Designing a minibinder against a Bacillaceae IDEAL domain-containing protein

The target is an IDEAL domain-containing protein from Bacillaceae.

Target sequence: METDAKTFSKGEWIKVVNTRLKGYTGYIVNRLLEDGYKVKITRDPDGKSIEATIWIGVEDIASFDEGVEEDDLLTLIDLALATNDKQWFLELTEQLPEELPF

Starting minibinder: SERELRELRERLERIERRFEGGADLTEVARELKDFARSLNRFIYRAGLGFEVDRIDEETIEFLERNPRLFRVFIQRRLENYRNVYELIVRLLQ

Predicted starting complex, target first:
Amino acid sequence: METDAKTFSKGEWIKVVNTRLKGYTGYIVNRLLEDGYKVKITRDPDGKSIEATIWIGVEDIASFDEGVEEDDLLTLIDLALATNDKQWFLELTEQLPEELPF
Amino acid sequence: SERELRELRERLERIERRFEGGADLTEVARELKDFARSLNRFIYRAGLGFEVDRIDEETIEFLERNPRLFRVFIQRRLENYRNVYELIVRLLQ
Repeated sequence: METDAKTFSKGEWIKVVNTRLKGYTGYIVNRLLEDGYKVKITRDPDGKSIEATIWIGVEDIASFDEGVEEDDLLTLIDLALATNDKQWFLELTEQLPEELPF
Repeated sequence: SERELRELRERLERIERRFEGGADLTEVARELKDFARSLNRFIYRAGLGFEVDRIDEETIEFLERNPRLFRVFIQRRLENYRNVYELIVRLLQ
């Protein structure tokens, strides 16, 4: 009965489906022991940008596959910086437009 | 406490005004680094179960070579801390 539990990989986008943060979306930072995940939340239920890290079980998240926007690109740049992935950082920054909003 | 939360809000507003007023980007980033530590300490003591990203010196040094991206980074952190403040208020009601 417990044979085919869903697992998530680093960088996979998810939606929180339970807890006080239901409806928030983000991505997997890494997997933890016993079907837990460290998740970076990137948007609230209305789509407004917010960044926070949570620790949450697999039963409280679901796959979320909406299109990537420019703000999502900046969020991935933050991940590349946080993980000291300089090659990925450079690849992501090459995708930024020449003019940025301020 | 409500006093501590109000003091965090006021501190963030001061940092934002300095940024908008043209303060040195490295100085603003270091002020935000200290702010994020204080914000996470509050979040932890309040038992809210999340944290915001810290800003380390290696990130600041790297961004100093990329001024356009540095301004974007600071602007996004300021906006995010404002949004996190509002989330904290909502969760504590």

Every structure and effect described here is a prediction, and none rests on a measurement of binding.

We begin by changing Phe62 to Glu in the binder's third helix, and this is predicted to be advantageous. The phenylalanine rests against the target's Leu81 and Phe89, whereas the glutamate only grazes them. Losing hydrophobic contact does not explain a gain, though the target's Lys86 is nearby and may suit a negative charge. This design becomes the reference, the best so far, on which we build and against which we compare.

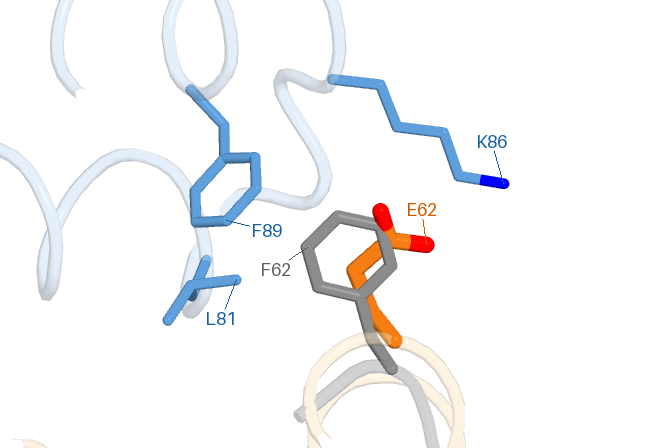
Phe62 to Glu beside target Leu81, Lys86 and Phe89, with the old side chain gray, the new one orange and target residues blue. Throughout, dashed lines are the polar contacts of just the one model drawn; some don't hold up in repeat predictions, and the text doesn't count them.

Next we pair Glu62 to Asp with Leu87 to Lys, and predicted affinity is much lower. The calculation cannot place the binder with confidence, so we have only the old contacts to go on. Leu87, in the fourth helix, lies against the target's Ile50, and a charge may be unwelcome on that greasy surface. The shorter acid at 62 could also contribute. We keep neither change.

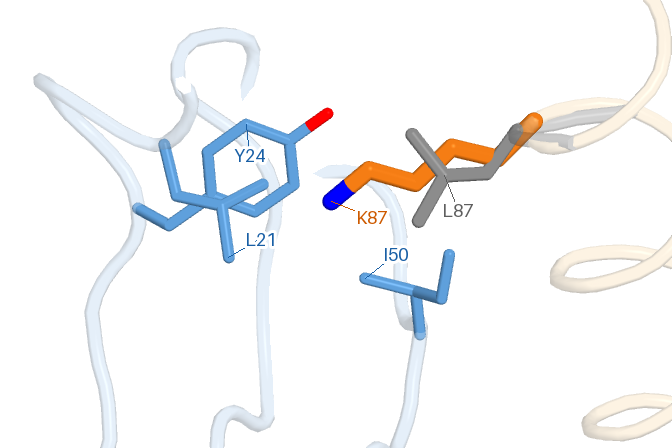
Leu87 to Lys, laid onto the earlier pose, with target Leu21, Tyr24 and Ile50.

Now take Glu20 to Arg in the first helix and Tyr44 to Glu in the second. The pair is favored by the calculation. Neither position holds a lasting contact with the target, before or after, so any effect is presumably indirect. Elsewhere, binder Glu62 gains a salt bridge to target Lys86, and binder Asn83 comes against target Lys48. Both changes enter the reference.

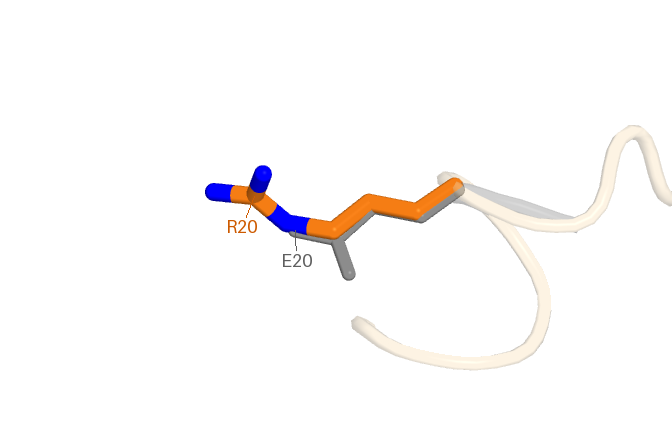
Glu20 to Arg, with the old binder laid onto the new pose and no target residue close enough to draw.

With Glu51 to Asn, Asp53 to Gly and Val84 to Thr, the binder is predicted to bind far more weakly, and no reliable complex emerges. In the reference, the binder's loop residue Glu51 hydrogen-bonds backbone to backbone with target Thr53 and leans on Trp55. Binder Asp53 forms a salt bridge with target Lys40, and Val84 touches target Ile50. Glycine removes that charge and adds flexibility, a plausible cost, but we cannot separate the changes. We set them aside.

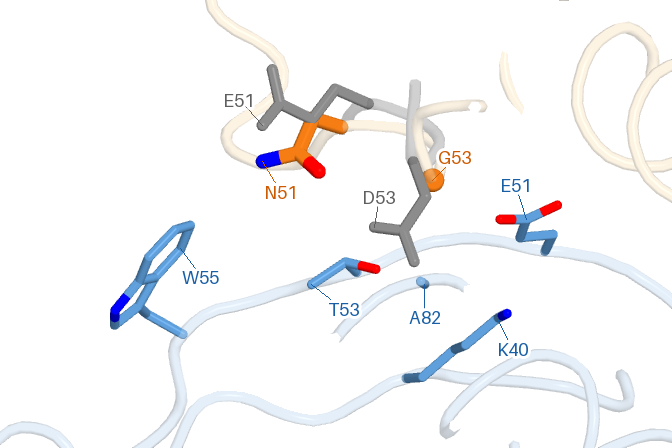
Glu51 to Asn and Asp53 to Gly, with target Lys40, Glu51, Thr53, Trp55 and Ala82.

Our next step combines Glu51 to Leu, Gln75 to Ile and Leu91 to Gln. It is predicted to be very damaging, and the binder's placement is again uncertain. Besides the loop's contact with Trp55, this step puts at risk Gln75 against target Phe102 and Leu91 against target Arg20. Leucine can still make backbone hydrogen bonds, so if position 51 is responsible, its side chain probably matters too. The reference stands.

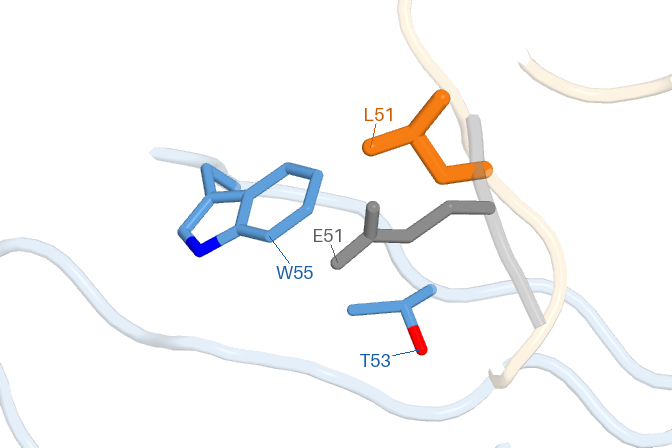
Glu51 to Leu beside target Thr53 and Trp55.

We then try Glu51 to Asn with Arg77 to Lys, which the calculation strongly disfavors, offering no dependable structure. Both chains have a Glu51, and it is the target's that forms a salt bridge with binder Arg77. Lysine preserves that positive charge, while asparagine shortens and neutralizes the binder's Glu51, making it the likelier culprit. The pair is dropped.

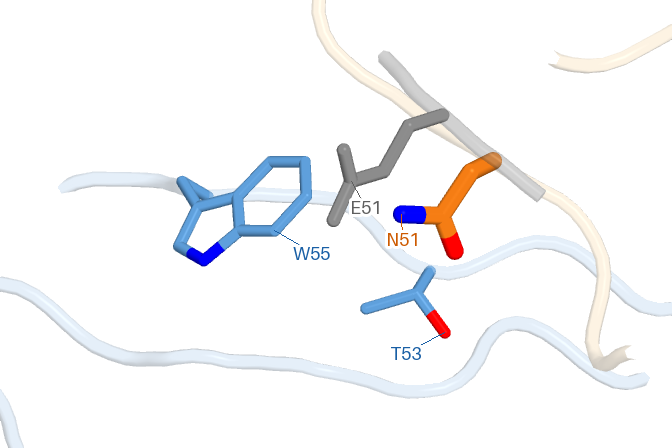
Glu51 to Asn beside target Thr53 and Trp55.

Within the fourth helix we now change Phe73 to Trp, Gln75 to Ser and Arg77 to Lys. Predicted affinity is higher. Where Phe73 touched target Leu81, tryptophan hydrogen-bonds to target Asp78, something its ring NH allows and phenylalanine cannot do. Lys77 bridges to both Glu51 and Asp78 of the target, while Ser75 gives up the contact with Phe102. Binder Thr59 and Glu62 settle against Leu81, although the salt bridges from Glu62 to Lys86 and from binder Arg76 to Asp78 disappear.

Better pairing with this acidic patch may explain the gain, but the credit belongs to the set, and we carry it all forward. Since lysine is acceptable here, suspicion for the previous step falls further on asparagine at 51.

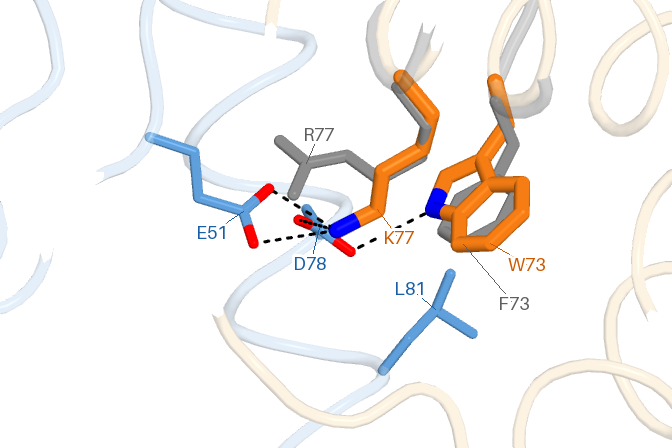
Phe73 to Trp and Arg77 to Lys, with the old binder laid onto the new pose, near target Glu51, Asp78 and Leu81.

Glu79 to Gln together with Leu87 to Tyr is predicted to be severely damaging, leaving no trustworthy model of the complex. In the reference, Glu79 touches target Ser49, and Leu87 fits against target Leu21 and Ile50. Tyrosine may be too bulky there, though the lost charge at 79 could also matter. We retain the old residues.

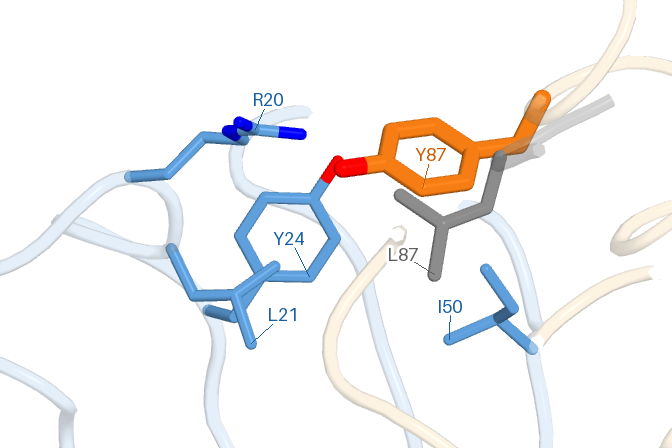
Leu87 to Tyr among target Arg20, Leu21, Tyr24 and Ile50.

With Val72 to Ala and Val84 to Thr, both in the fourth helix, the binder is predicted to bind more tightly. Alanine still touches target Leu74 but no longer reaches Leu100. Threonine, about the size of valine, trades contact with target Ile50 for a hydrogen bond to the backbone of target Glu51. A hydroxyl seems well suited to this exposed strand, although the smaller residue at 72 may also help. This is our new reference.

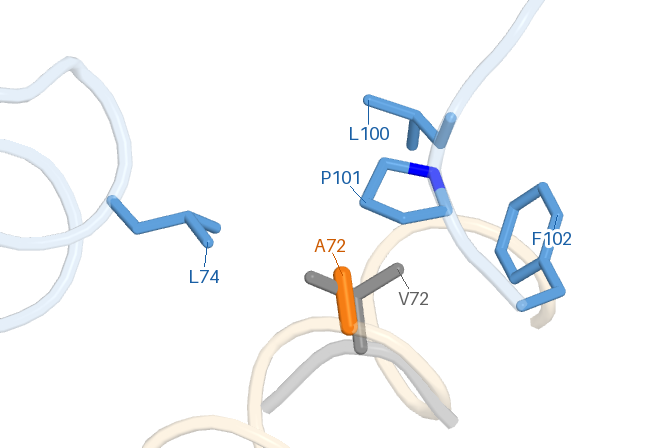
Val72 to Ala with target Leu74, Leu100, Pro101 and Phe102.

In the loop, Glu51 to Asn with Val52 to Ala gives a much lower predicted affinity. The binder adopts a different pose, in which Asn51 pairs its backbone with target Trp55 instead of Thr53. Val52 had rested on the target's Glu51, whereas alanine only brushes Trp55. The original side chains may help hold the loop in register along the strand, and they stay.

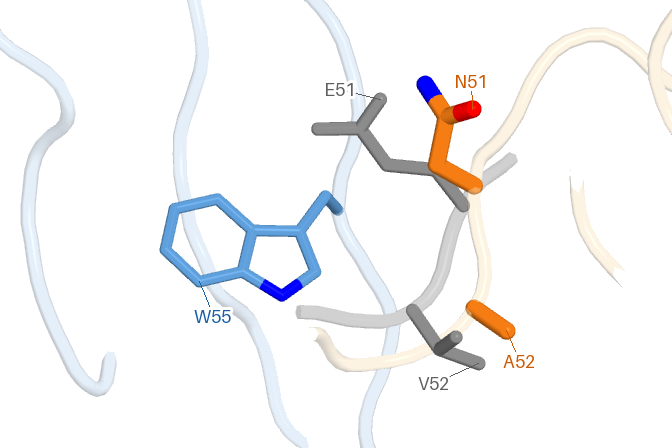
Glu51 to Asn and Val52 to Ala, with the old binder laid onto the new pose, beside target Trp55.

Val52 to Ala, this time with Glu58 to Gln in the third helix, is heavily disfavored by the calculation. Alanine scarcely reaches the target's Glu51, and Gln58 loses an already faint contact with target Asn84. Binder Asn80 gains a hydrogen bond to target Glu51, but backbone bonds from binder Asp53 to that residue and from binder Arg90 to target Arg20 vanish. Valine's bulk may support the loop. We adopt neither change.

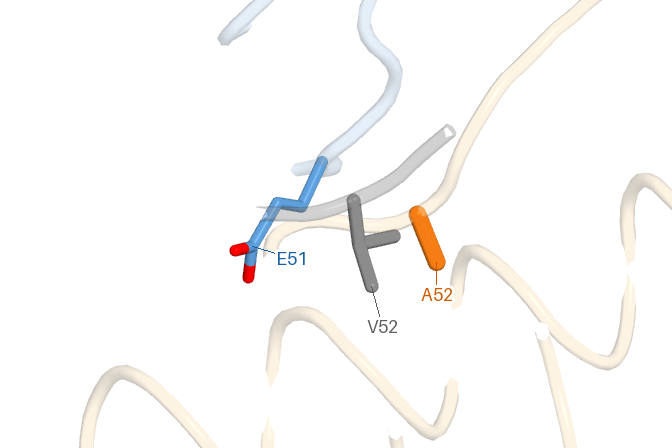
Val52 to Ala beside target Glu51.

Next come Glu62 to Leu and Arg68 to Glu, which are predicted to be tolerated, with affinity about unchanged. In the current reference, Glu62 touches target Leu81 and Phe89 and again bridges to Lys86, while leucine keeps only Phe89. Arg68, in the fourth helix, bonds to the backbone of target Glu98 and touches Phe102, while glutamate lies against Leu100. Either these contacts are dispensable or the effects cancel. With no gain, the reference remains.

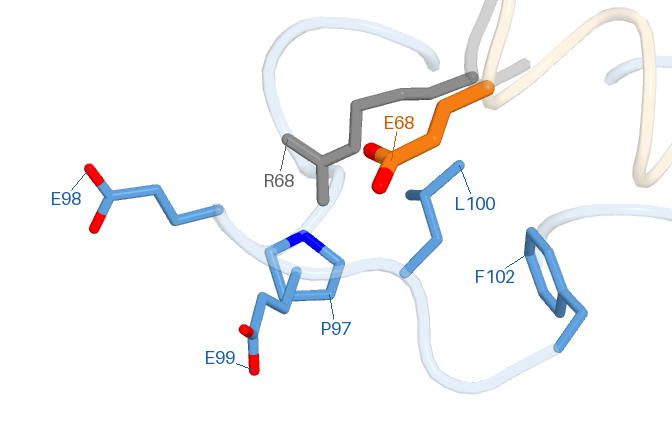
Arg68 to Glu alongside target Pro97, Glu98, Glu99, Leu100 and Phe102.

We now combine Arg37 to Glu with Glu51 to Asn and Val52 to Ala. Binding is predicted to be far weaker, and the binder finds no convincing position. Arg37, in the second helix, has no lasting target contact. The loop pair was already damaging without it, so disturbed contacts along the target's Glu51, Thr53 and Trp55 are the simplest explanation. Nothing is kept.

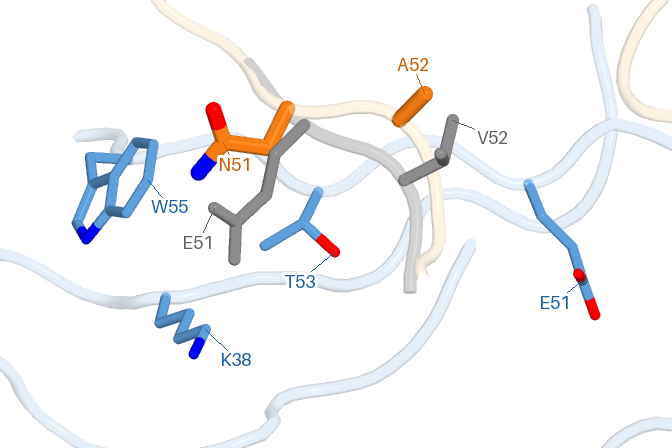
Glu51 to Asn and Val52 to Ala, with target Lys38, Glu51, Thr53 and Trp55.

Ala72 to Ile with Leu87 to Ile is predicted to be highly damaging. Ile72 reaches target Leu100 as well as Leu74, and Ile87 keeps target Ile50 but exchanges Leu21 for Tyr24. Despite some new contacts elsewhere, binder Glu79, Asn80 and Asn83 each lose a hold on target Ser49 or Ile50. These branched side chains may nudge the helix off that stretch, so more hydrophobic contact need not help. The reference is unchanged.

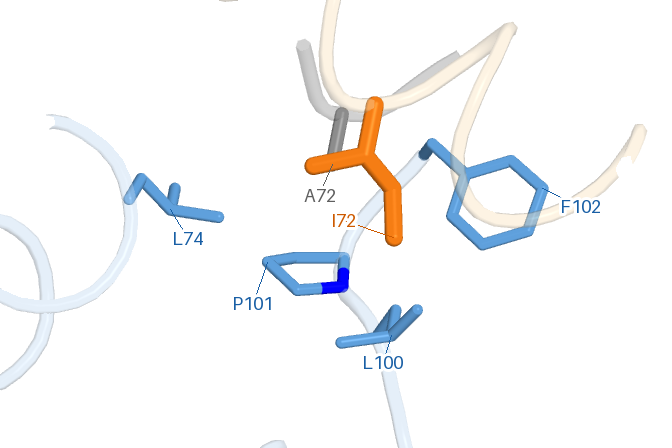
Ala72 to Ile with target Leu74, Leu100, Pro101 and Phe102.

For Leu63 to Ile, in the third helix, with Ala72 to Glu, predicted affinity is far lower. The pose shifts, and the two positions lose touch with target Leu81 and Leu74 respectively. Binder Thr59 and Glu62 also leave Leu81, and a new salt bridge from binder Glu86 to target Lys48 does not compensate. A charge facing Leu74 is plausibly a poor match, as may be the altered branching at 63. Both are discarded.

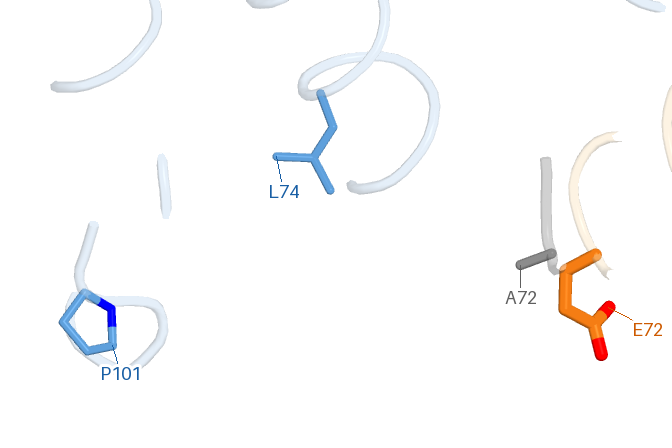
Ala72 to Glu beside target Leu74 and Pro101.

Then we change Val52 to Thr and Arg68 to Tyr, a pair the calculation sharply disfavors. Threonine replaces valine's packing with a hydrogen bond to the backbone of target Glu51. Tyrosine leaves target Glu98 and Phe102 for Leu100, and binder Arg90 loses its bond to the backbone of target Arg20. Glu68 made a similar exchange in a tolerated step, which points tentatively to position 52. We stay with the reference.

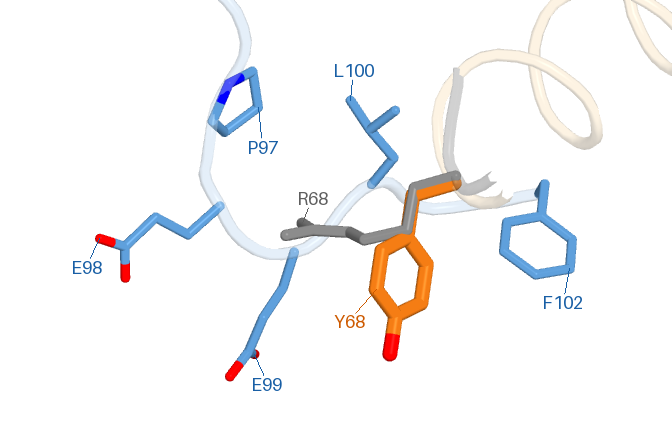
Arg68 to Tyr alongside target Pro97, Glu98, Glu99, Leu100 and Phe102.

With Glu51 to Lys and Glu62 to Phe, the binder is predicted to bind much more weakly, and its location is unresolved. Phenylalanine cannot bridge to target Lys86, but the starting design had it and still docked. The charge reversal beside target Trp55, with target Lys38 nearby, is therefore the stronger suspect. Both glutamates remain.

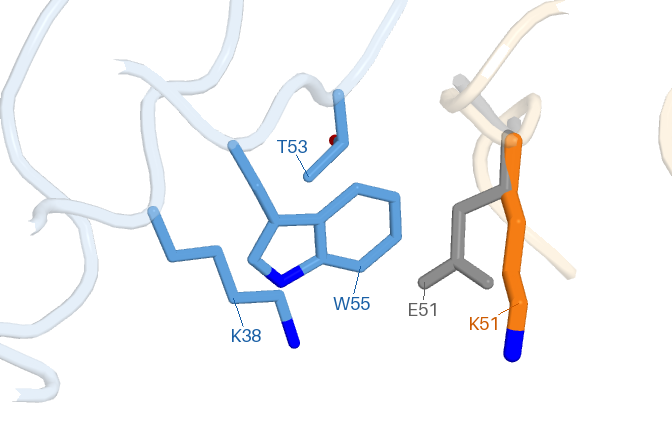
Glu51 to Lys, laid onto the earlier pose, with target Lys38, Thr53 and Trp55.

Asn83 to Asp with Gln93 to Glu is predicted to do substantial damage. Position 93, the binder's last residue, has no stable target contact either way. Asp83 remains against target Ser49 and Ile50 but loses asparagine's hydrogen bond to the Ser49 backbone, probably because a carboxylate cannot donate one. Binder Arg90 also loses a backbone bond to target Arg20. We keep the amides.

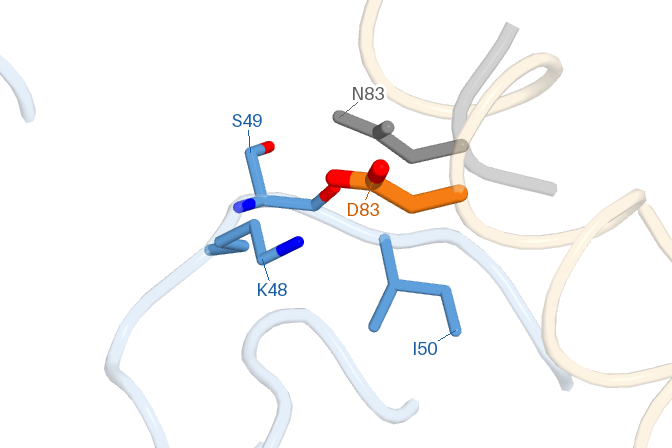
Asn83 to Asp with target Lys48, Ser49 and Ile50.

Leu69 to His with Asn80 to Lys, both in the fourth helix, gives a lower predicted affinity. Histidine abandons the hydrophobic contact with target Ile77 and Phe89. Lysine lies along target Ser49, Ile50 and Glu51 without asparagine's hydrogen bonds to Ser49 and the Ile50 backbone. Binder Thr59 and Glu62 also slip off target Leu81. Either change could account for the loss, and neither is kept.

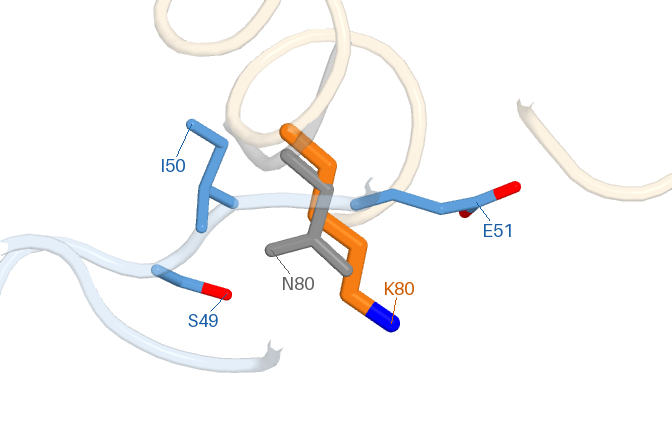
Asn80 to Lys along target Ser49, Ile50 and Glu51.

The best design overall is thus the reference, carrying Glu20 to Arg, Tyr44 to Glu, Phe62 to Glu, Val72 to Ala, Phe73 to Trp, Gln75 to Ser, Arg77 to Lys and Val84 to Thr. Its predicted affinity is much higher than that of the start, and its interface is modelled with confidence.

Final sequence: SERELRELRERLERIERRFRGGADLTEVARELKDFARSLNRFIERAGLGFEVDRIDEETIEELERNPRLFRAWISRKLENYRNTYELIVRLLQ

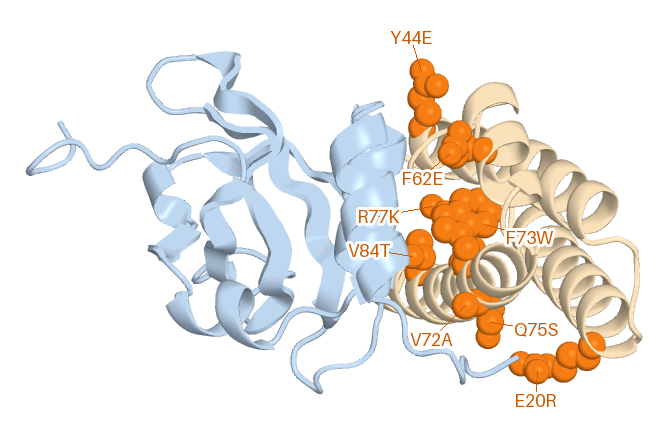
The final complex, with the target pale blue, the binder pale orange and side chains that differ from the start as orange spheres.

So what does this target want? Remembering that most changes came in groups, the predictions favor a binder loop laid along the target's Glu51 to Trp55, with Glu51 and Val52 preserved and Asp53 facing target Lys40. Along the target's Ser49 to Glu51, they favor compact hydrogen-bonding side chains: Asn80, Asn83 and Thr84. The target's acidic Glu51 and Asp78 appear well served by a positive Lys77 and the hydrogen-bond donor Trp73.

On the hydrophobic patches, the calculation prefers binder Leu63 against Leu81, Leu69 against Ile77 and Phe89, Leu87 against Leu21 and Ile50, and a small Ala72 against Leu74. Glutamate is favored over phenylalanine at 62, though that position and 68 allow some latitude. The predictions argue against replacing the loop residues, putting bulk or charge at 72, exchanging Leu87 even for isoleucine, and trading the amides at 80 and 83 for charged groups.